The target is the VRR-NUC domain-containing protein of Methylocucumis oryzae.

Target sequence: MPKQSEHDEQKLFFTWVRLQYPSIPVFAIPNGGHRHVITAKKLKAEGVLAGVPDIFVADGNPGLFIEMKAKKGQVSEHQKSMIEWLNKMGYQVKVCFGFDEARACVVEYLK

Starting minibinder sequence: MKKYKNLKYNLKLRFLDDNGEIVDVAMDLDGPAVSVSSVKQLAKFLRKFYESKGLKFVSETIRPQ

Modelled complex:
Amino acid sequence: MPKQSEHDEQKLFFTWVRLQYPSIPVFAIPNGGHRHVITAKKLKAEGVLAGVPDIFVADGNPGLFIEMKAKKGQVSEHQKSMIEWLNKMGYQVKVCFGFDEARACVVEYLK
Amino acid sequence: MKKYKNLKYNLKLRFLDDNGEIVDVAMDLDGPAVSVSSVKQLAKFLRKFYESKGLKFVSETIRPQ
Repeated sequence: MPKQSEHDEQKLFFTWVRLQYPSIPVFAIPNGGHRHVITAKKLKAEGVLAGVPDIFVADGNPGLFIEMKAKKGQVSEHQKSMIEWLNKMGYQVKVCFGFDEARACVVEYLK
Repeated sequence: MKKYKNLKYNLKLRFLDDNGEIVDVAMDLDGPAVSVSSVKQLAKFLRKFYESKGLKFVSETIRPQ
């Protein structure tokens, strides 16, 4: 059901990044539909890709994807495949466990 | 225009964990939109977040640079 700490982690991250880097487009990538029932078939037809990270930092050099995890050490096979694919395209992808790791990843990436 | 530089703030929140150990959350904030009021708002969200994870709040320091 609701994963309050994951929602709170991501909310805190966006509050911080909007404040610190207002000139950089940073946005969430939703992997699910509305609260209504939406099938995987419809989501795929609308362009959702399994394993796409939750957050993109569109700084133009060329960009950073962040997968925000509340769970320790769990990266799904879909996520592993997507990380490899995005890396091959030249993007950095970081798996971050909570707000503080995500903040540190962004700071390091934008140095 | 030295007078017009954005102020840099160091924000530090200190907590205690279940073992009584100090947990510090600290960051520098120097973005162009940063003000003392926006740092205080972020600090409020940070405090609430870490308290919800079971940490006990000890202190908040906002130091201009």

All structures and effects described here come from a structure prediction model rather than from measurement, and real binding may differ.

The first variant, L42F+F45E, ranks higher than the starting design. Both positions lie in the binder's first helix. L42 touched the target's W16 and L19, and the larger F42 keeps these while reaching L12 and T15, so a flat, nonpolar ring seems well suited to this mostly hydrophobic helix face. E45 gives up the contact F45 made with target T15 and only grazes L12. Meanwhile, the binder's L29 replaces its S38 against target L19. Both mutations are carried forward.

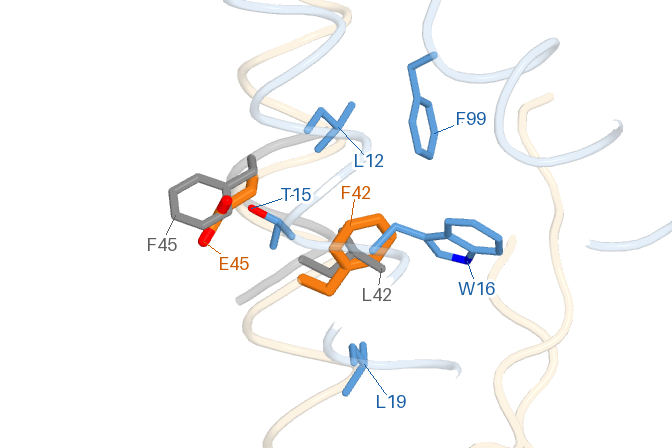
L42F+F45E beside target L12, T15, W16, L19 and F99, with old side chains in gray, new ones in orange and target residues in blue. In every panel, a dashed line is a polar contact in that particular model; the text counts only contacts that most of the models share.

D30Y+A33I is superior by the score to the best design so far. In the binder's second strand, Y30 keeps the backbone hydrogen bond to target Q20 and trades the aspartate's additional hydrogen bond for packing against that residue. In the following loop, A33 had no steady contact, whereas I33 reaches target L19 and P22. The added nonpolar contact plausibly outweighs the lost hydrogen bonds, which include one from binder G31 to target Q20. This variant becomes the best design so far.

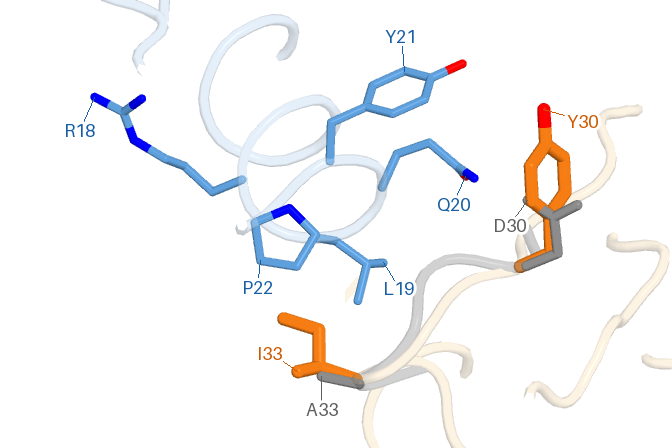
D30Y+A33I near target L19, Q20 and P22.

L29G+I33S is predicted to diminish binding sharply, and the model can no longer place the binder with confidence. Strand residue L29 and loop residue I33 both rested against target L19, with I33 also touching P22. Glycine and serine remove most of that nonpolar surface, and glycine may loosen the strand as well.

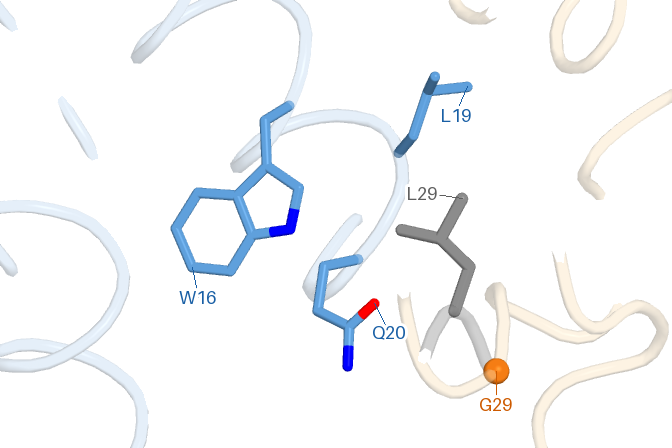
L29G with target W16, L19 and Q20.

With S38I+L46M, both in the binder's first helix, the design ranks far lower. I38 meets target L19 more fully than serine did, and M46 settles against L12, where leucine had only brushed L12 and F99. These contacts do not explain the drop, but they show that closer packing need not improve a design.

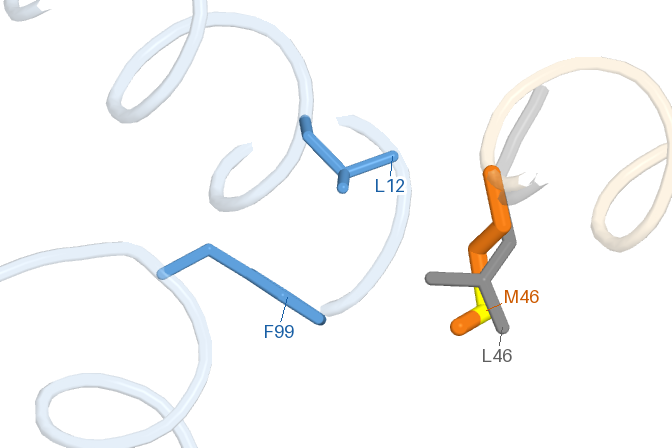
L46M with target L12 and F99.

D28V+F42Y is far inferior by the score and yields no reliable binding arrangement. Strand residue D28 made only slight contact with target Q20, while F42 lay against L12, T15, W16 and L19. Tyrosine adds a hydroxyl that may be hard to accommodate in such nonpolar surroundings, though the valine could also contribute.

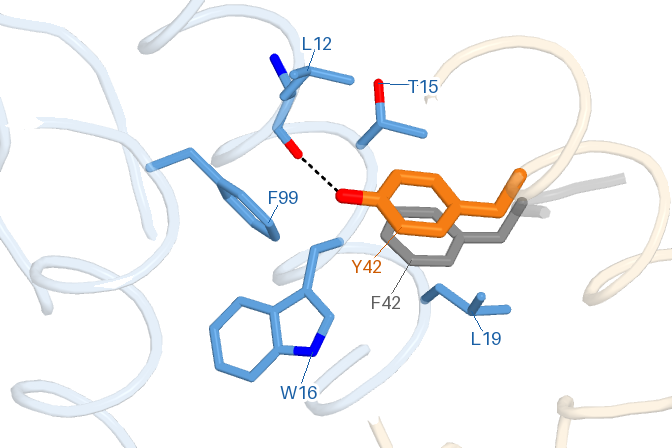
F42Y among target L12, T15, W16, L19 and F99.

S52I+K53L ranks lower than the best design so far. Near the end of the binder's first helix, S52 had no steady partner and K53 formed a salt bridge with target E9. Both replacements lean on target Q4 instead. Nonpolar contact with a polar loop residue is probably a poor exchange for a charge pair.

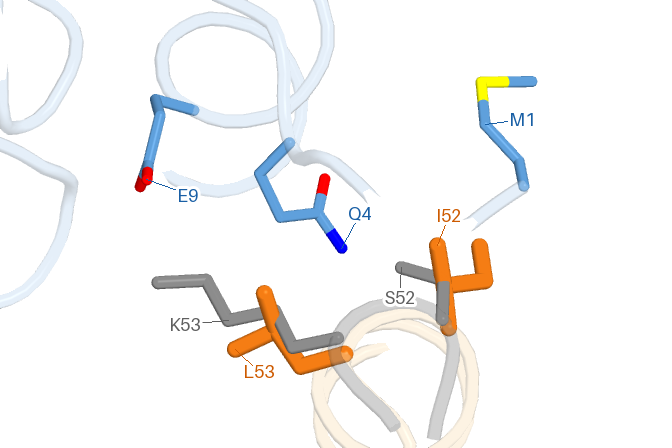
S52I+K53L near target M1, Q4 and E9.

A large loss of predicted binding follows V34E+F49K. Loop residue V34 touched target L19, and the charged E34 finds no steady partner. In the helix, F49 lay along target D8, E9 and L12; K49 stays on L12 and forms a salt bridge with E9, but the binder's K53 loses its own. Binder F42 gains target F99, while Y30 and I33 lose their packing on target Q20 and P22, respectively. The new salt bridge thus seems merely to replace an old one, as the contacts around the loop weaken.

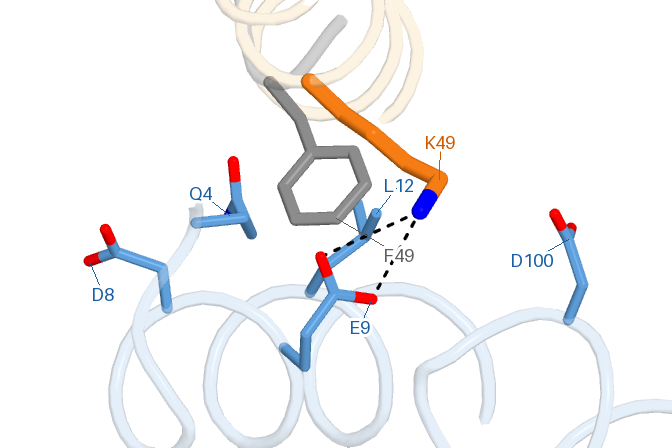
F49K near target D8, E9 and L12.

Y30R+E45W ranks much lower. R30 preserves the backbone hydrogen bond to target Q20 but not the tyrosine's packing, and binder L29 now touches Q20. E45 only skimmed target L12 and T15, whereas the bulky W45 lies against K11. These modest changes leave the size of the loss unexplained.

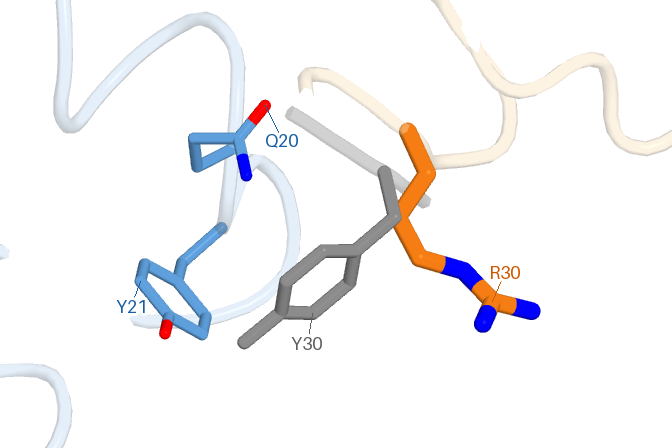
Y30R beside target Q20 and Y21.

By the score, L29F+I33E is inferior. F29 keeps the leucine's contact with target L19 and adds W16, while E33 retains P22 but lets go of L19. A carboxylate is a poor neighbor for leucine, so the loss in the loop may outweigh anything the ring adds.

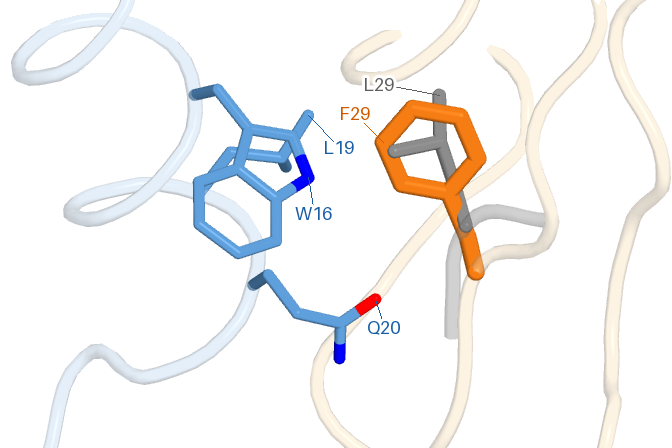
L29F with target W16, L19 and Q20.

F42M+E45Q is predicted to diminish binding. M42 still touches target T15, W16 and L19, but misses L12. Q45 makes fuller contact with T15 than glutamate did, and binder L46 moves against target F99. A slim, flexible methionine probably covers this helix face less well than phenylalanine, although the two mutations are not tested separately.

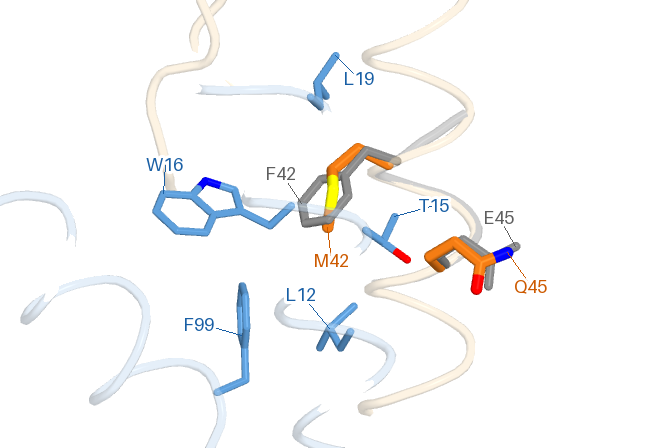
F42M+E45Q beside target L12, T15, W16, L19 and F99.

L29F+P32M ranks far below the best design so far. F29 again reaches target W16 as well as L19, but M32 loses the proline's faint contact with target P22. The binder shifts on the target, and its I33 comes away from L19. Proline restricts the backbone and may help hold this loop in position. Notably, both variants containing F29 lose the contact between binder position 33 and target L19.

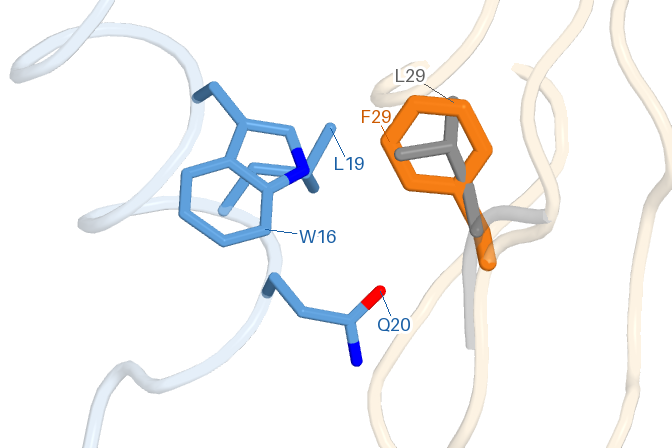
L29F next to target W16, L19 and Q20.

The variant F42Y+G54V is much inferior by the score, and its placement on the target is uncertain. G54, in the loop after the binder's first helix, had no steady target contact, but valine could strain a turn that suits glycine. F42Y has now given the same result with two different partners, strengthening the suspicion that a hydroxyl fits poorly among target L12, T15, W16 and L19.

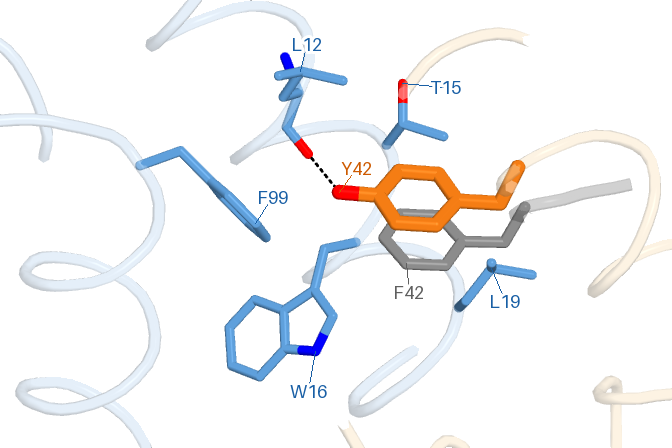
F42Y facing target L12, T15, W16, L19 and F99.

F49H+Y50R is predicted to boost binding. H49 gives up the phenylalanine's contact with target D8, but still lies against E9 and L12 and adds a hydrogen bond to E9. Its helix neighbor Y50 had no steady contact, whereas R50 forms a salt bridge with target D100. Both side chains appear to complement this acidic region, and binder K53 keeps its bridge to E9. Either or both could account for the gain, and the pair is carried forward in the new best design so far.

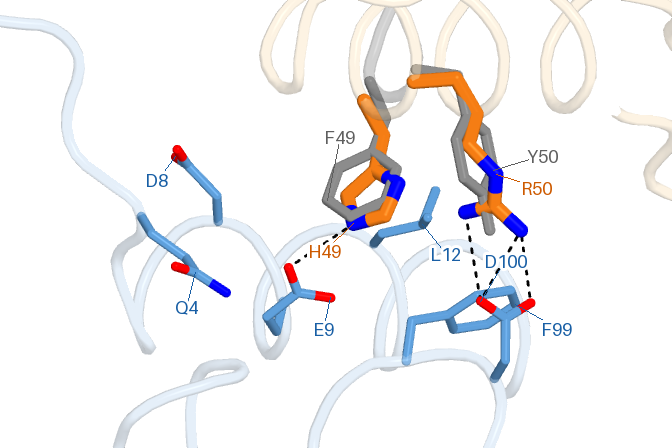
F49H+Y50R near target E9, L12, F99 and D100.

Y30E+S38A ranks about level with that design and is not adopted. E30 loses the ring's packing against target Q20 but keeps the backbone hydrogen bond, and A38 grazes L19 just as serine did. The tyrosine ring therefore seems dispensable here, which hints that I33 supplied the earlier gain from D30Y+A33I.

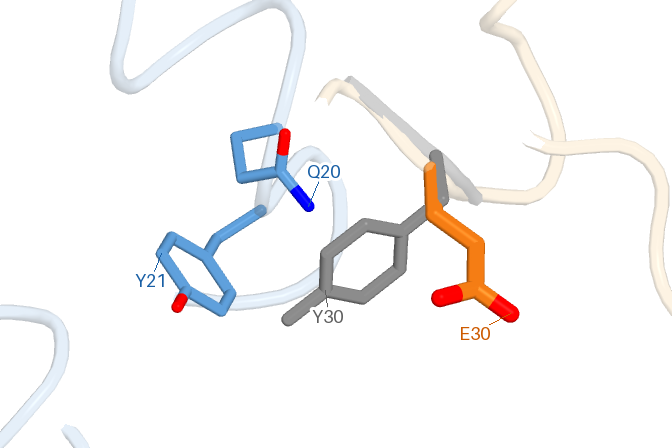
Y30E beside target Q20 and Y21.

L29E+L46V is predicted to diminish binding greatly, leaving no dependable model of the complex. Glutamate puts a charge where L29 met target L19. Valine shortens a side chain that only just reached target L12 and F99, and it is less favorable in a helix than leucine. Either change could be responsible.

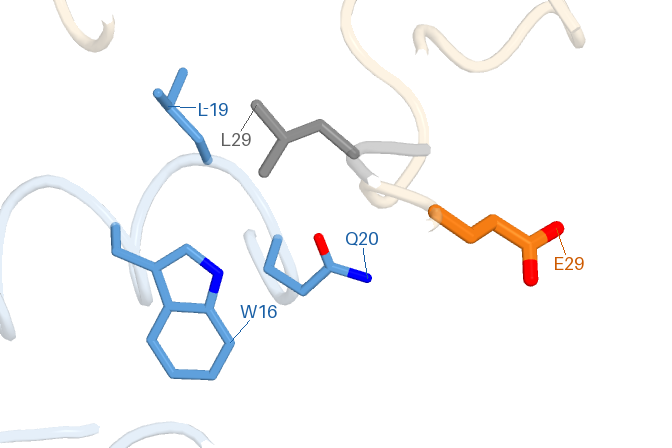
L29E with target W16, L19 and Q20.

For L29Y+S38V the rank is far lower, and the model cannot settle on how the binder sits. L29 contacted target L19 and S38 lightly brushed it. Enlarging both may crowd the space around that leucine, though there are no reliable new contacts to confirm this.

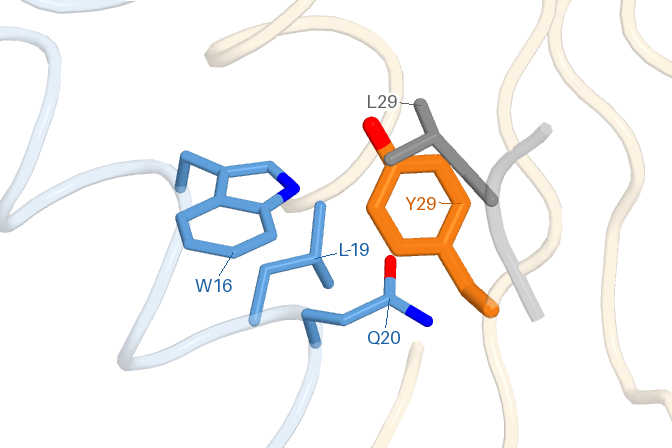
L29Y with target W16, L19 and Q20.

H49P+K53T is inferior by the score. P49 touches target D8 in place of E9 and L12, and T53 touches Q4, so both the hydrogen bond and the salt bridge these positions made with E9 disappear. Binder R50 picks up a bridge to target E9 and binder L46 closes on L12, apparently without compensating. Proline may also distort the helix.

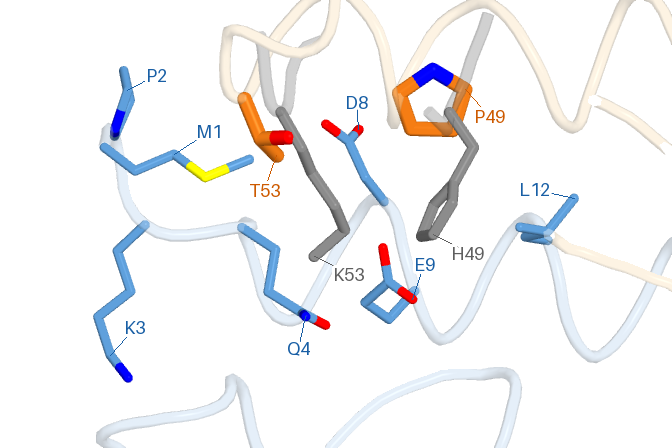
H49P+K53T near target Q4, D8, E9 and L12.

M27V+E45Y ranks much lower. In the binder's second strand, the long M27 spanned target F99 and R103, but the short, branched valine reaches only R103. Y45 rests against target T15, which glutamate had merely skimmed. Losing the nonpolar contact with F99 is a plausible cause, though the tyrosine may share the blame.

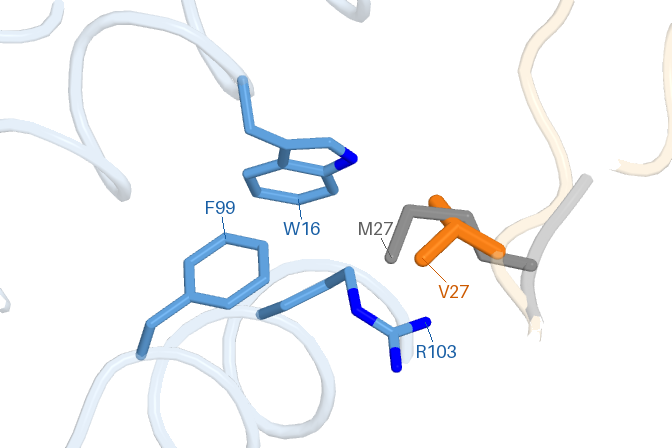
M27V with target W16, F99 and R103.

M27V+L29I also brings a steep fall in predicted binding. V27 again keeps target R103 and loses F99. I29 touches target L19 as leucine did, but binder I33 loses L19, while binder L46 gains target L12. The recurring loss of F99 suggests that length matters at binder position 27, although M27V is never tested alone.

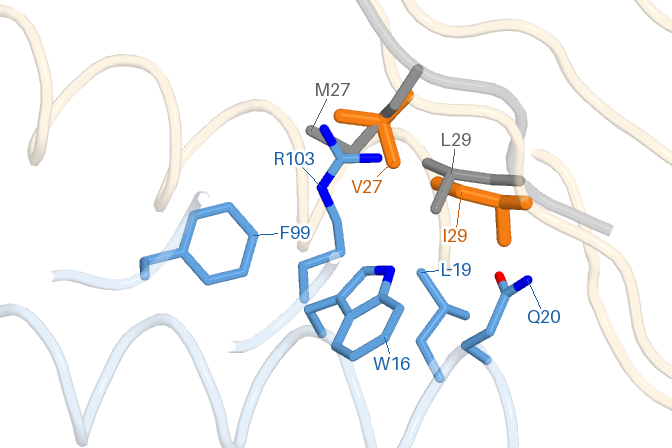
M27V+L29I near target W16, L19, Q20, F99 and R103.

The best design overall carries D30Y+A33I+L42F+F45E+F49H+Y50R. It ranks far higher than the starting design, and its interface is predicted with confidence.

Final sequence: MKKYKNLKYNLKLRFLDDNGEIVDVAMDLYGPIVSVSSVKQFAKELRKHRESKGLKFVSETIRPQ

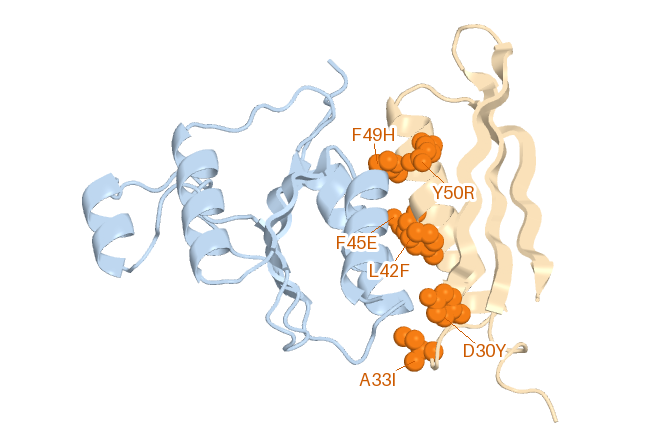
The final complex, with the target in pale blue, the binder in pale orange and side chains that differ from the start as orange spheres.

Against this target, the predictions favor well-fitted nonpolar side chains over the helix bearing L12, T15, W16 and L19. Phenylalanine at binder position 42 covers that face, while binder L29, I33 and V34 gather around target L19, with I33 extending to P22. Binder position 27 appears to need the reach of methionine to span target F99 and R103. Position 30 contributes a backbone hydrogen bond to target Q20 and accepts tyrosine or glutamate. For the target's acidic residues, the predictions favor a hydrogen-bonding ring and positive charges: binder H49 and K53 for E9, and R50 for D100.

Because the mutations come in pairs, the lessons on what to avoid are inferences. The predictions disfavor charged or very small residues in place of the binder's nonpolar cluster around target L19, tyrosine at binder position 42, valine at 27, and giving up the salt bridge from 53. Extra bulk is no sure gain either, since variants that put aromatic rings at binder positions 29 or 45, or branched side chains at 38, all rank lower despite sometimes adding contacts.